Mutating an antibody against nuclear transport factor 2

The target is nuclear transport factor 2 from Dictyostelium discoideum: MQSVDPQVVGVGKQFVEHYYGIFDSNRAGLTQIYQQQTTLTWEGKFLSGADAIVKHIVELPFQQTNRKINSIDCQQTYQPGIMITVTGTLIIDGEAKNQLKFVQVFNLASNNGSFLLINDFFRLVLD

The starting antibody Fv, with heavy chain (HC) and light chain (LC) each numbered sequentially: VH: EVQLVQSGAEVKKPGESLKISCKASGYSFTSYWINWVRQMPGKGLEWMGRIYPGDSDTNYAGKFKDQVTISADKSISTAYLQWSSLKASDTAMYYCARHYDESSGWFDYWGQGTLVTVSS VL: DIQMTQSPSSLSASVGDRVTITCRASQDIRNYLNWYQQKPGKAPKLLIYDASYLETGVPSRFSGSGSGTDFTFTISSLQPEDIATYYCQQYKNLPYTFGQGTKVEIK

All structures and binding outcomes here are computed, and none has been measured.

The first design mutates HC T to K at position 30, G to N at 54 and S to R at 103. The starting antibody, our first parent, has no reliable pose from which to read contacts. Against it, the design is predicted to do equally poorly. Its placement is also uncertain, and the parent stays.

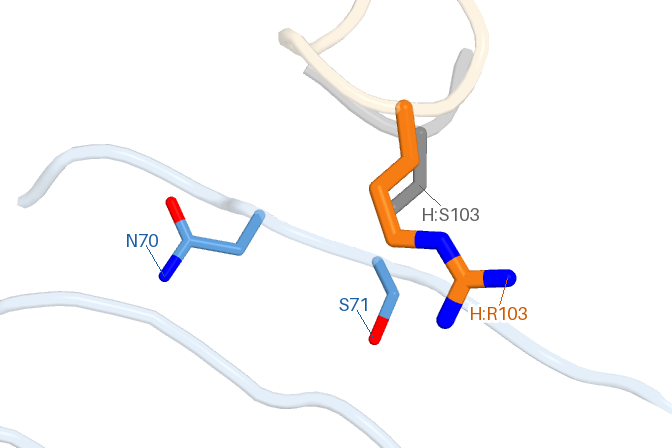
HC S to R at position 103 near target N70 and S71, with the old binder overlaid on the new pose, the old side chain gray, the new orange and the target blue. The close-ups each come from a single predicted structure, whose polar contacts are dashed; the description keeps to bonds found in a majority of the models.

The next design changes HC T to Y at position 30, Y to H at 32 and D to L at 55. The prediction classes it as affinity-neutral. There is still no trustworthy pose, and the mutations are dropped.

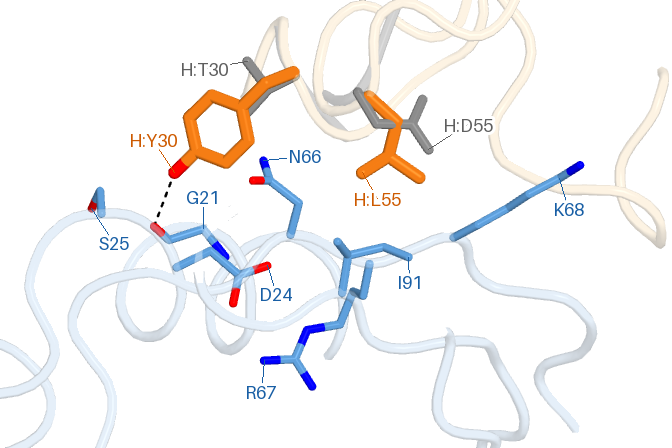
HC D to L at position 55 and T to Y at 30 near target D24, N66, K68 and I91, with the old binder overlaid on the new pose.

In the third HC binding loop come Y to W at position 100, E to D at 102 and W to Y at 106. In sum, this is a neutral change in predicted binding. The pose remains unsettled, and the parent stands.

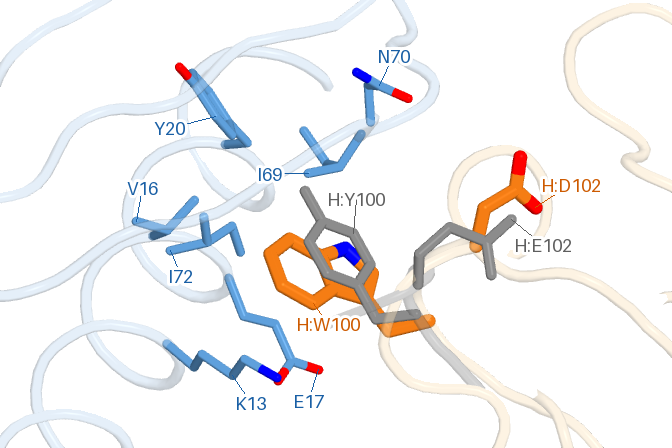
HC Y to W at position 100 and E to D at 102, with target K13, E17, I69 and N70.

Another design combines HC E to D at position 102 and W to Y at 106 with N to Y at 59. It is predicted to bind far better than the parent, and replaces it. HC D102 makes a backbone-to-backbone hydrogen bond with I69 in a target strand, HC Y106 grazes target K13, and HC Y59 has no lasting contact. The previous design shared two of these mutations, so gaining HC Y59 or keeping HC Y100 seems to matter.

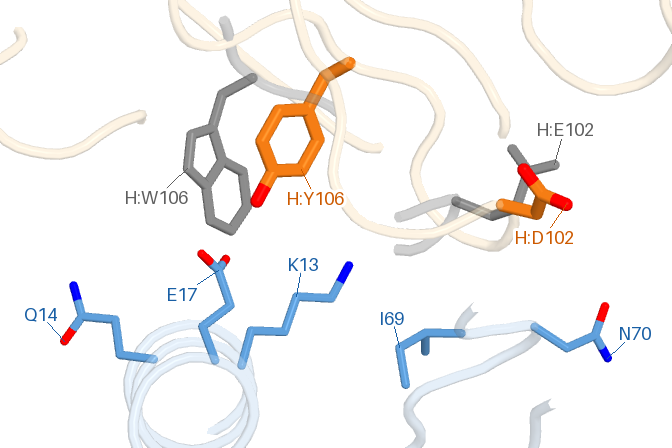
HC E to D at position 102 and W to Y at 106, with target K13, E17, I69 and N70.

Next come HC S to R at position 28, Y back to N at 59 and S to W at 104, plus LC D to Y at 50 and Y to N at 53. In the parent, HC S28 and Y59 make no stable contact, while target K13 takes a hydrogen bond from HC S104 and a salt bridge from LC D50. LC Y53 touches target V4, P6 and V9.

The set is modelled as slightly affinity-enhancing and is kept. HC R28 hydrogen-bonds to target N66 and the backbone of D24 and T65. HC W104 rests on target V9 and bonds to the I72 backbone. LC Y50 loses the bridge and LC N53 touches only target P6, but HC Y100 and Y106 engage target K13. The HC gains may just outweigh the LC losses, and HC Y59 proves dispensable here.

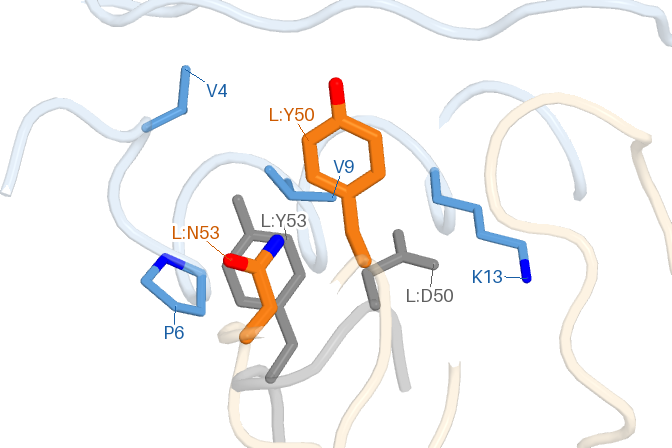
LC Y to N at position 53 and D to Y at 50, with target V4, P6, V9 and K13.

The following design mutates HC Y to R at position 32, G to T at 54, Y to K at 100 and W to L at 104. HC Y32 hydrogen-bonds to target E17, and HC G54 brushes target N66 and G94. HC Y100 lies against target K13, E17, I69 and I72, and HC W104 against target V9. The result is a large predicted setback, and is discarded. No reliable pose survives, perhaps because aromatic packing is lost and a positive charge is placed near target K13.

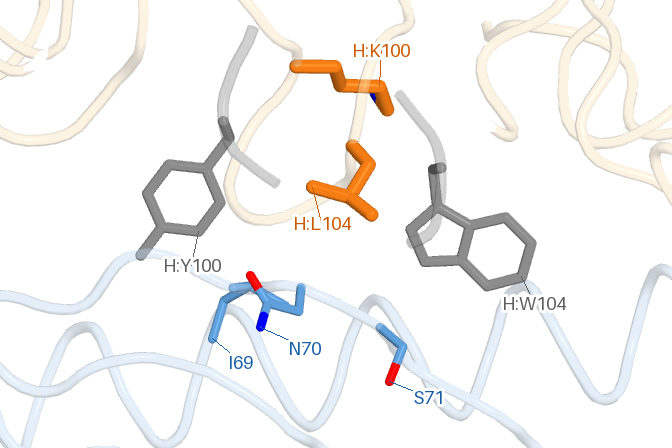
HC Y to K at position 100 and W to L at 104 near target I69, N70 and S71, with the old binder overlaid on the new pose.

HC S to H at position 31 is then paired with LC Y to D at 50. The serine skims target N66 and R67, and the tyrosine holds no contact. Predicted binding is far worse than for the parent, which stays. The pose becomes uncertain. Since an earlier parent tolerated LC D50, the bulkier histidine is the likelier cause.

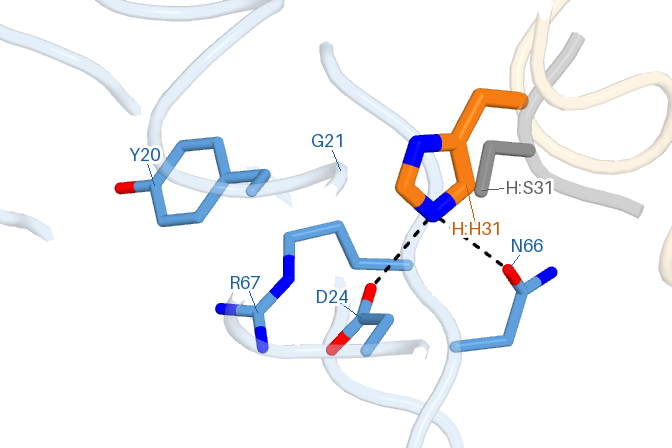
HC S to H at position 31, with target Y20, D24, N66 and R67.

Another design takes HC S to N at position 31 and D to E at 108, with LC N back to Y at 53 and E to Q at 55. Of the old residues, only HC S31, near target N66 and R67, and LC N53, on target P6, make contact. It is classed as affinity-enhancing in the prediction and becomes the parent. HC N31 hydrogen-bonds to target D24 and N66, suggesting that a small amide suits this polar patch. LC Y53 regains target V9 and the V4 backbone. HC E108 and LC Q55 make no steady contact, though HC R98 gains a salt bridge to target E17. No single mutation can be credited.

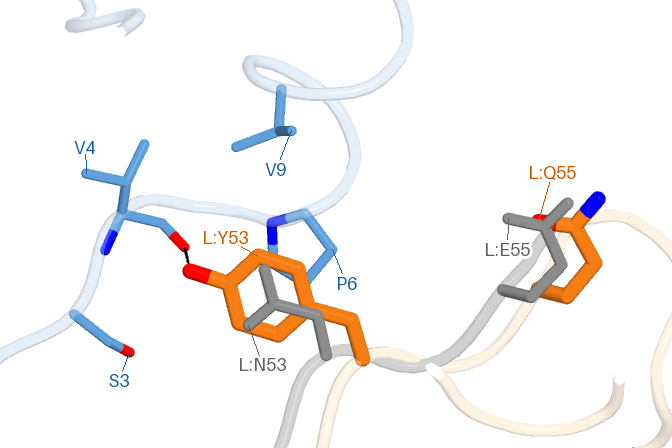
LC N to Y at position 53 and E to Q at 55, with target S3, V4, P6 and V9.

Next are HC D to L at position 55 and Y to D at 106. The aspartate forms a salt bridge with target K68, touches I91 and bonds to Q99, while the tyrosine bonds to target K13. Overall the computed change is neutral, and it is not kept. HC L55 only packs against target K68 and I91, while HC D106 pairs with target K13. One salt bridge may offset the other.

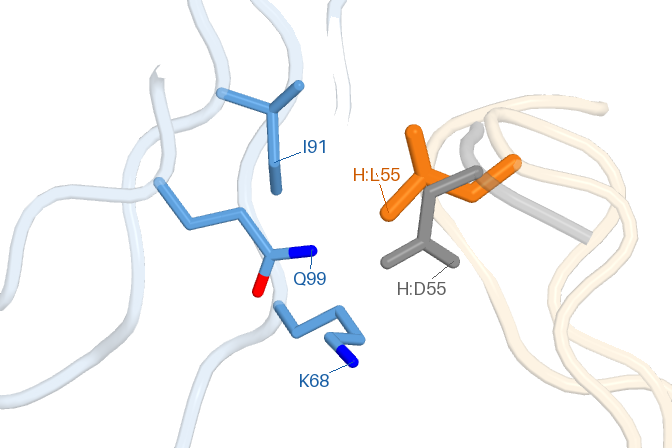
HC D to L at position 55, with target K68, I91 and Q99.

A single mutation follows, HC S to T at position 103. The serine bonds to the backbone of target N70 and I72 and lies against S71. The design is predicted to bind better than the parent and takes its place. The contacts are unchanged and do not explain the gain. Threonine's branched side chain favors an extended backbone, which might steady the pairing with the target strand.

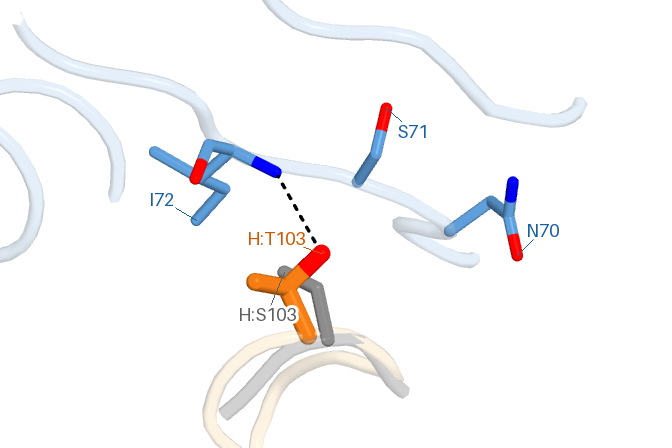
HC S to T at position 103, with target N70, S71 and I72.

The next design has HC D to E at position 102 and T to S at 103, both along target strand I69 to I72, and LC Y to W at 50, which lacks stable contacts. It is computed to be affinity-neutral and is dropped. The strand contacts persist, and LC W50 finds no partner. New contacts elsewhere, such as HC D57 against target K68, may compensate for losing threonine.

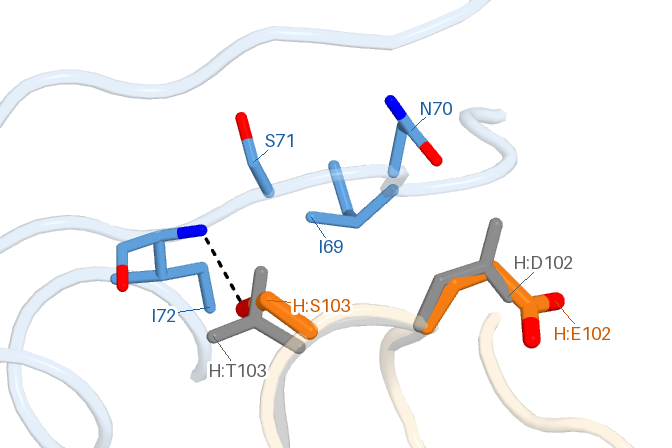
HC T to S at position 103 and D to E at 102, with target I69 through I72.

HC E to D at position 108 shortens a side chain with no lasting target contact. This amounts to a neutral change in the prediction, so the parent stays. HC D108 sits near the similarly negative target E17, apparently at little net cost.

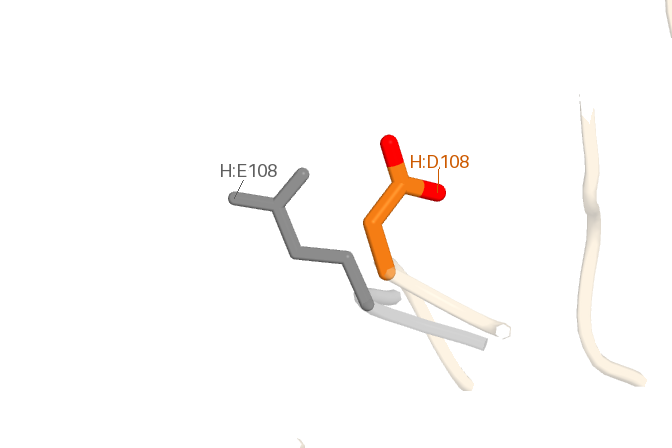
HC E to D at position 108, with no target residue near enough to draw.

HC D to E at position 102 is then tried alone, where the aspartate pairs with the backbone of target I69 and N70. Modelled binding is about equivalent, and the parent remains. Glutamate keeps the same bonds, which use the main chain and so probably depend little on side-chain length.

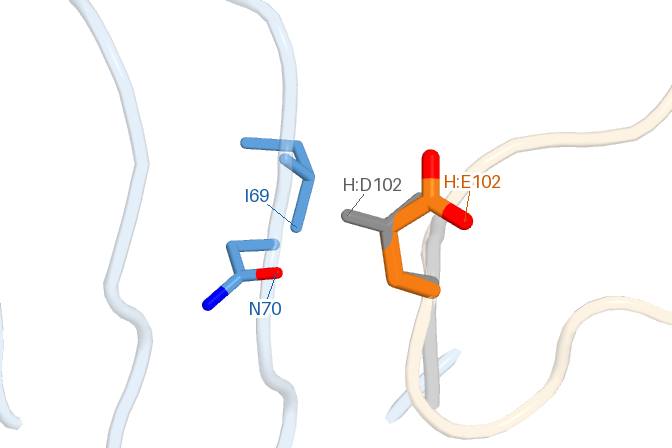
HC D to E at position 102, with target I69 and N70.

Another design mutates HC D to E at position 101, T to S at 103 and E to D at 108. HC D101 forms a salt bridge with target K13 and nestles against I69 and I72. HC T103 follows the strand, and HC E108 makes no firm contact. The set is predicted to be strongly affinity-reducing and is dropped. HC E101 keeps the bridge, HC S103 stays on the strand and HC D108 again nears target E17, while HC R28 and Y52 lose some packing. The other two mutations appeared in neutral designs, so the longer HC E101 may shift the fit, though the combination could be responsible.

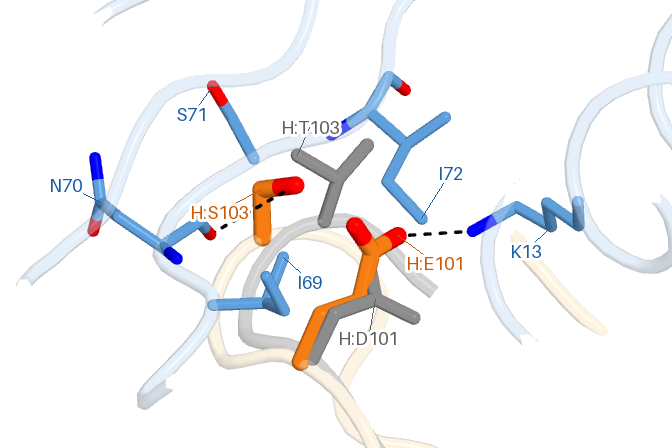
HC D to E at position 101 and T to S at 103, with target K13 and I69 through I72.

The best design is the one made by HC S to T at position 103, predicted to bind far better than the start, with a confident interface. It also carries HC R28, N31, D102, W104, Y106 and E108, and LC Y50 and Q55.

Its sequence: VH: EVQLVQSGAEVKKPGESLKISCKASGYRFTNYWINWVRQMPGKGLEWMGRIYPGDSDTNYAGKFKDQVTISADKSISTAYLQWSSLKASDTAMYYCARHYDDTWGYFEYWGQGTLVTVSS VL: DIQMTQSPSSLSASVGDRVTITCRASQDIRNYLNWYQQKPGKAPKLLIYYASYLQTGVPSRFSGSGSGTDFTFTISSLQPEDIATYYCQQYKNLPYTFGQGTKVEIK

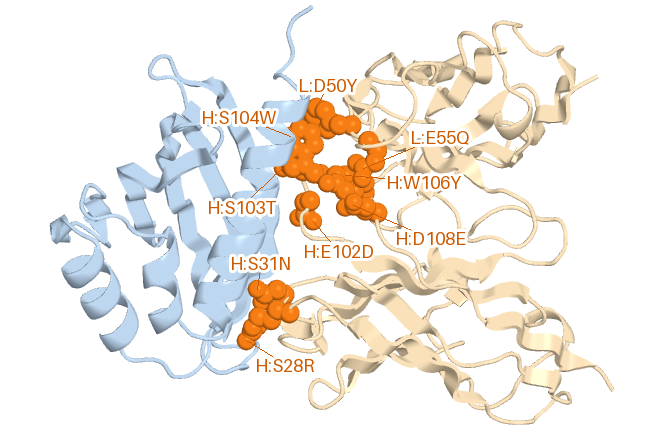
The final complex, with the target pale blue, the binder pale orange and side chains that differ from the start as orange spheres.

The predictions favor a loop that pairs its backbone with target I69 to I72, with either acidic residue at HC 102 and preferably threonine at HC 103. They favor aspartates at HC 55 and 57 for target K68, and at HC 101 for target K13. Aromatics at HC 32, 100, 104 and 106 and LC 53 cover the target's helical surface from P6 to E17, while hydrogen-bonding HC R28, T30 and N31 meet the patch around target D24 and N66. The changes to avoid, each seen only in combination, are stripping those HC aromatics together, histidine at HC 31 and a longer acid at HC 101.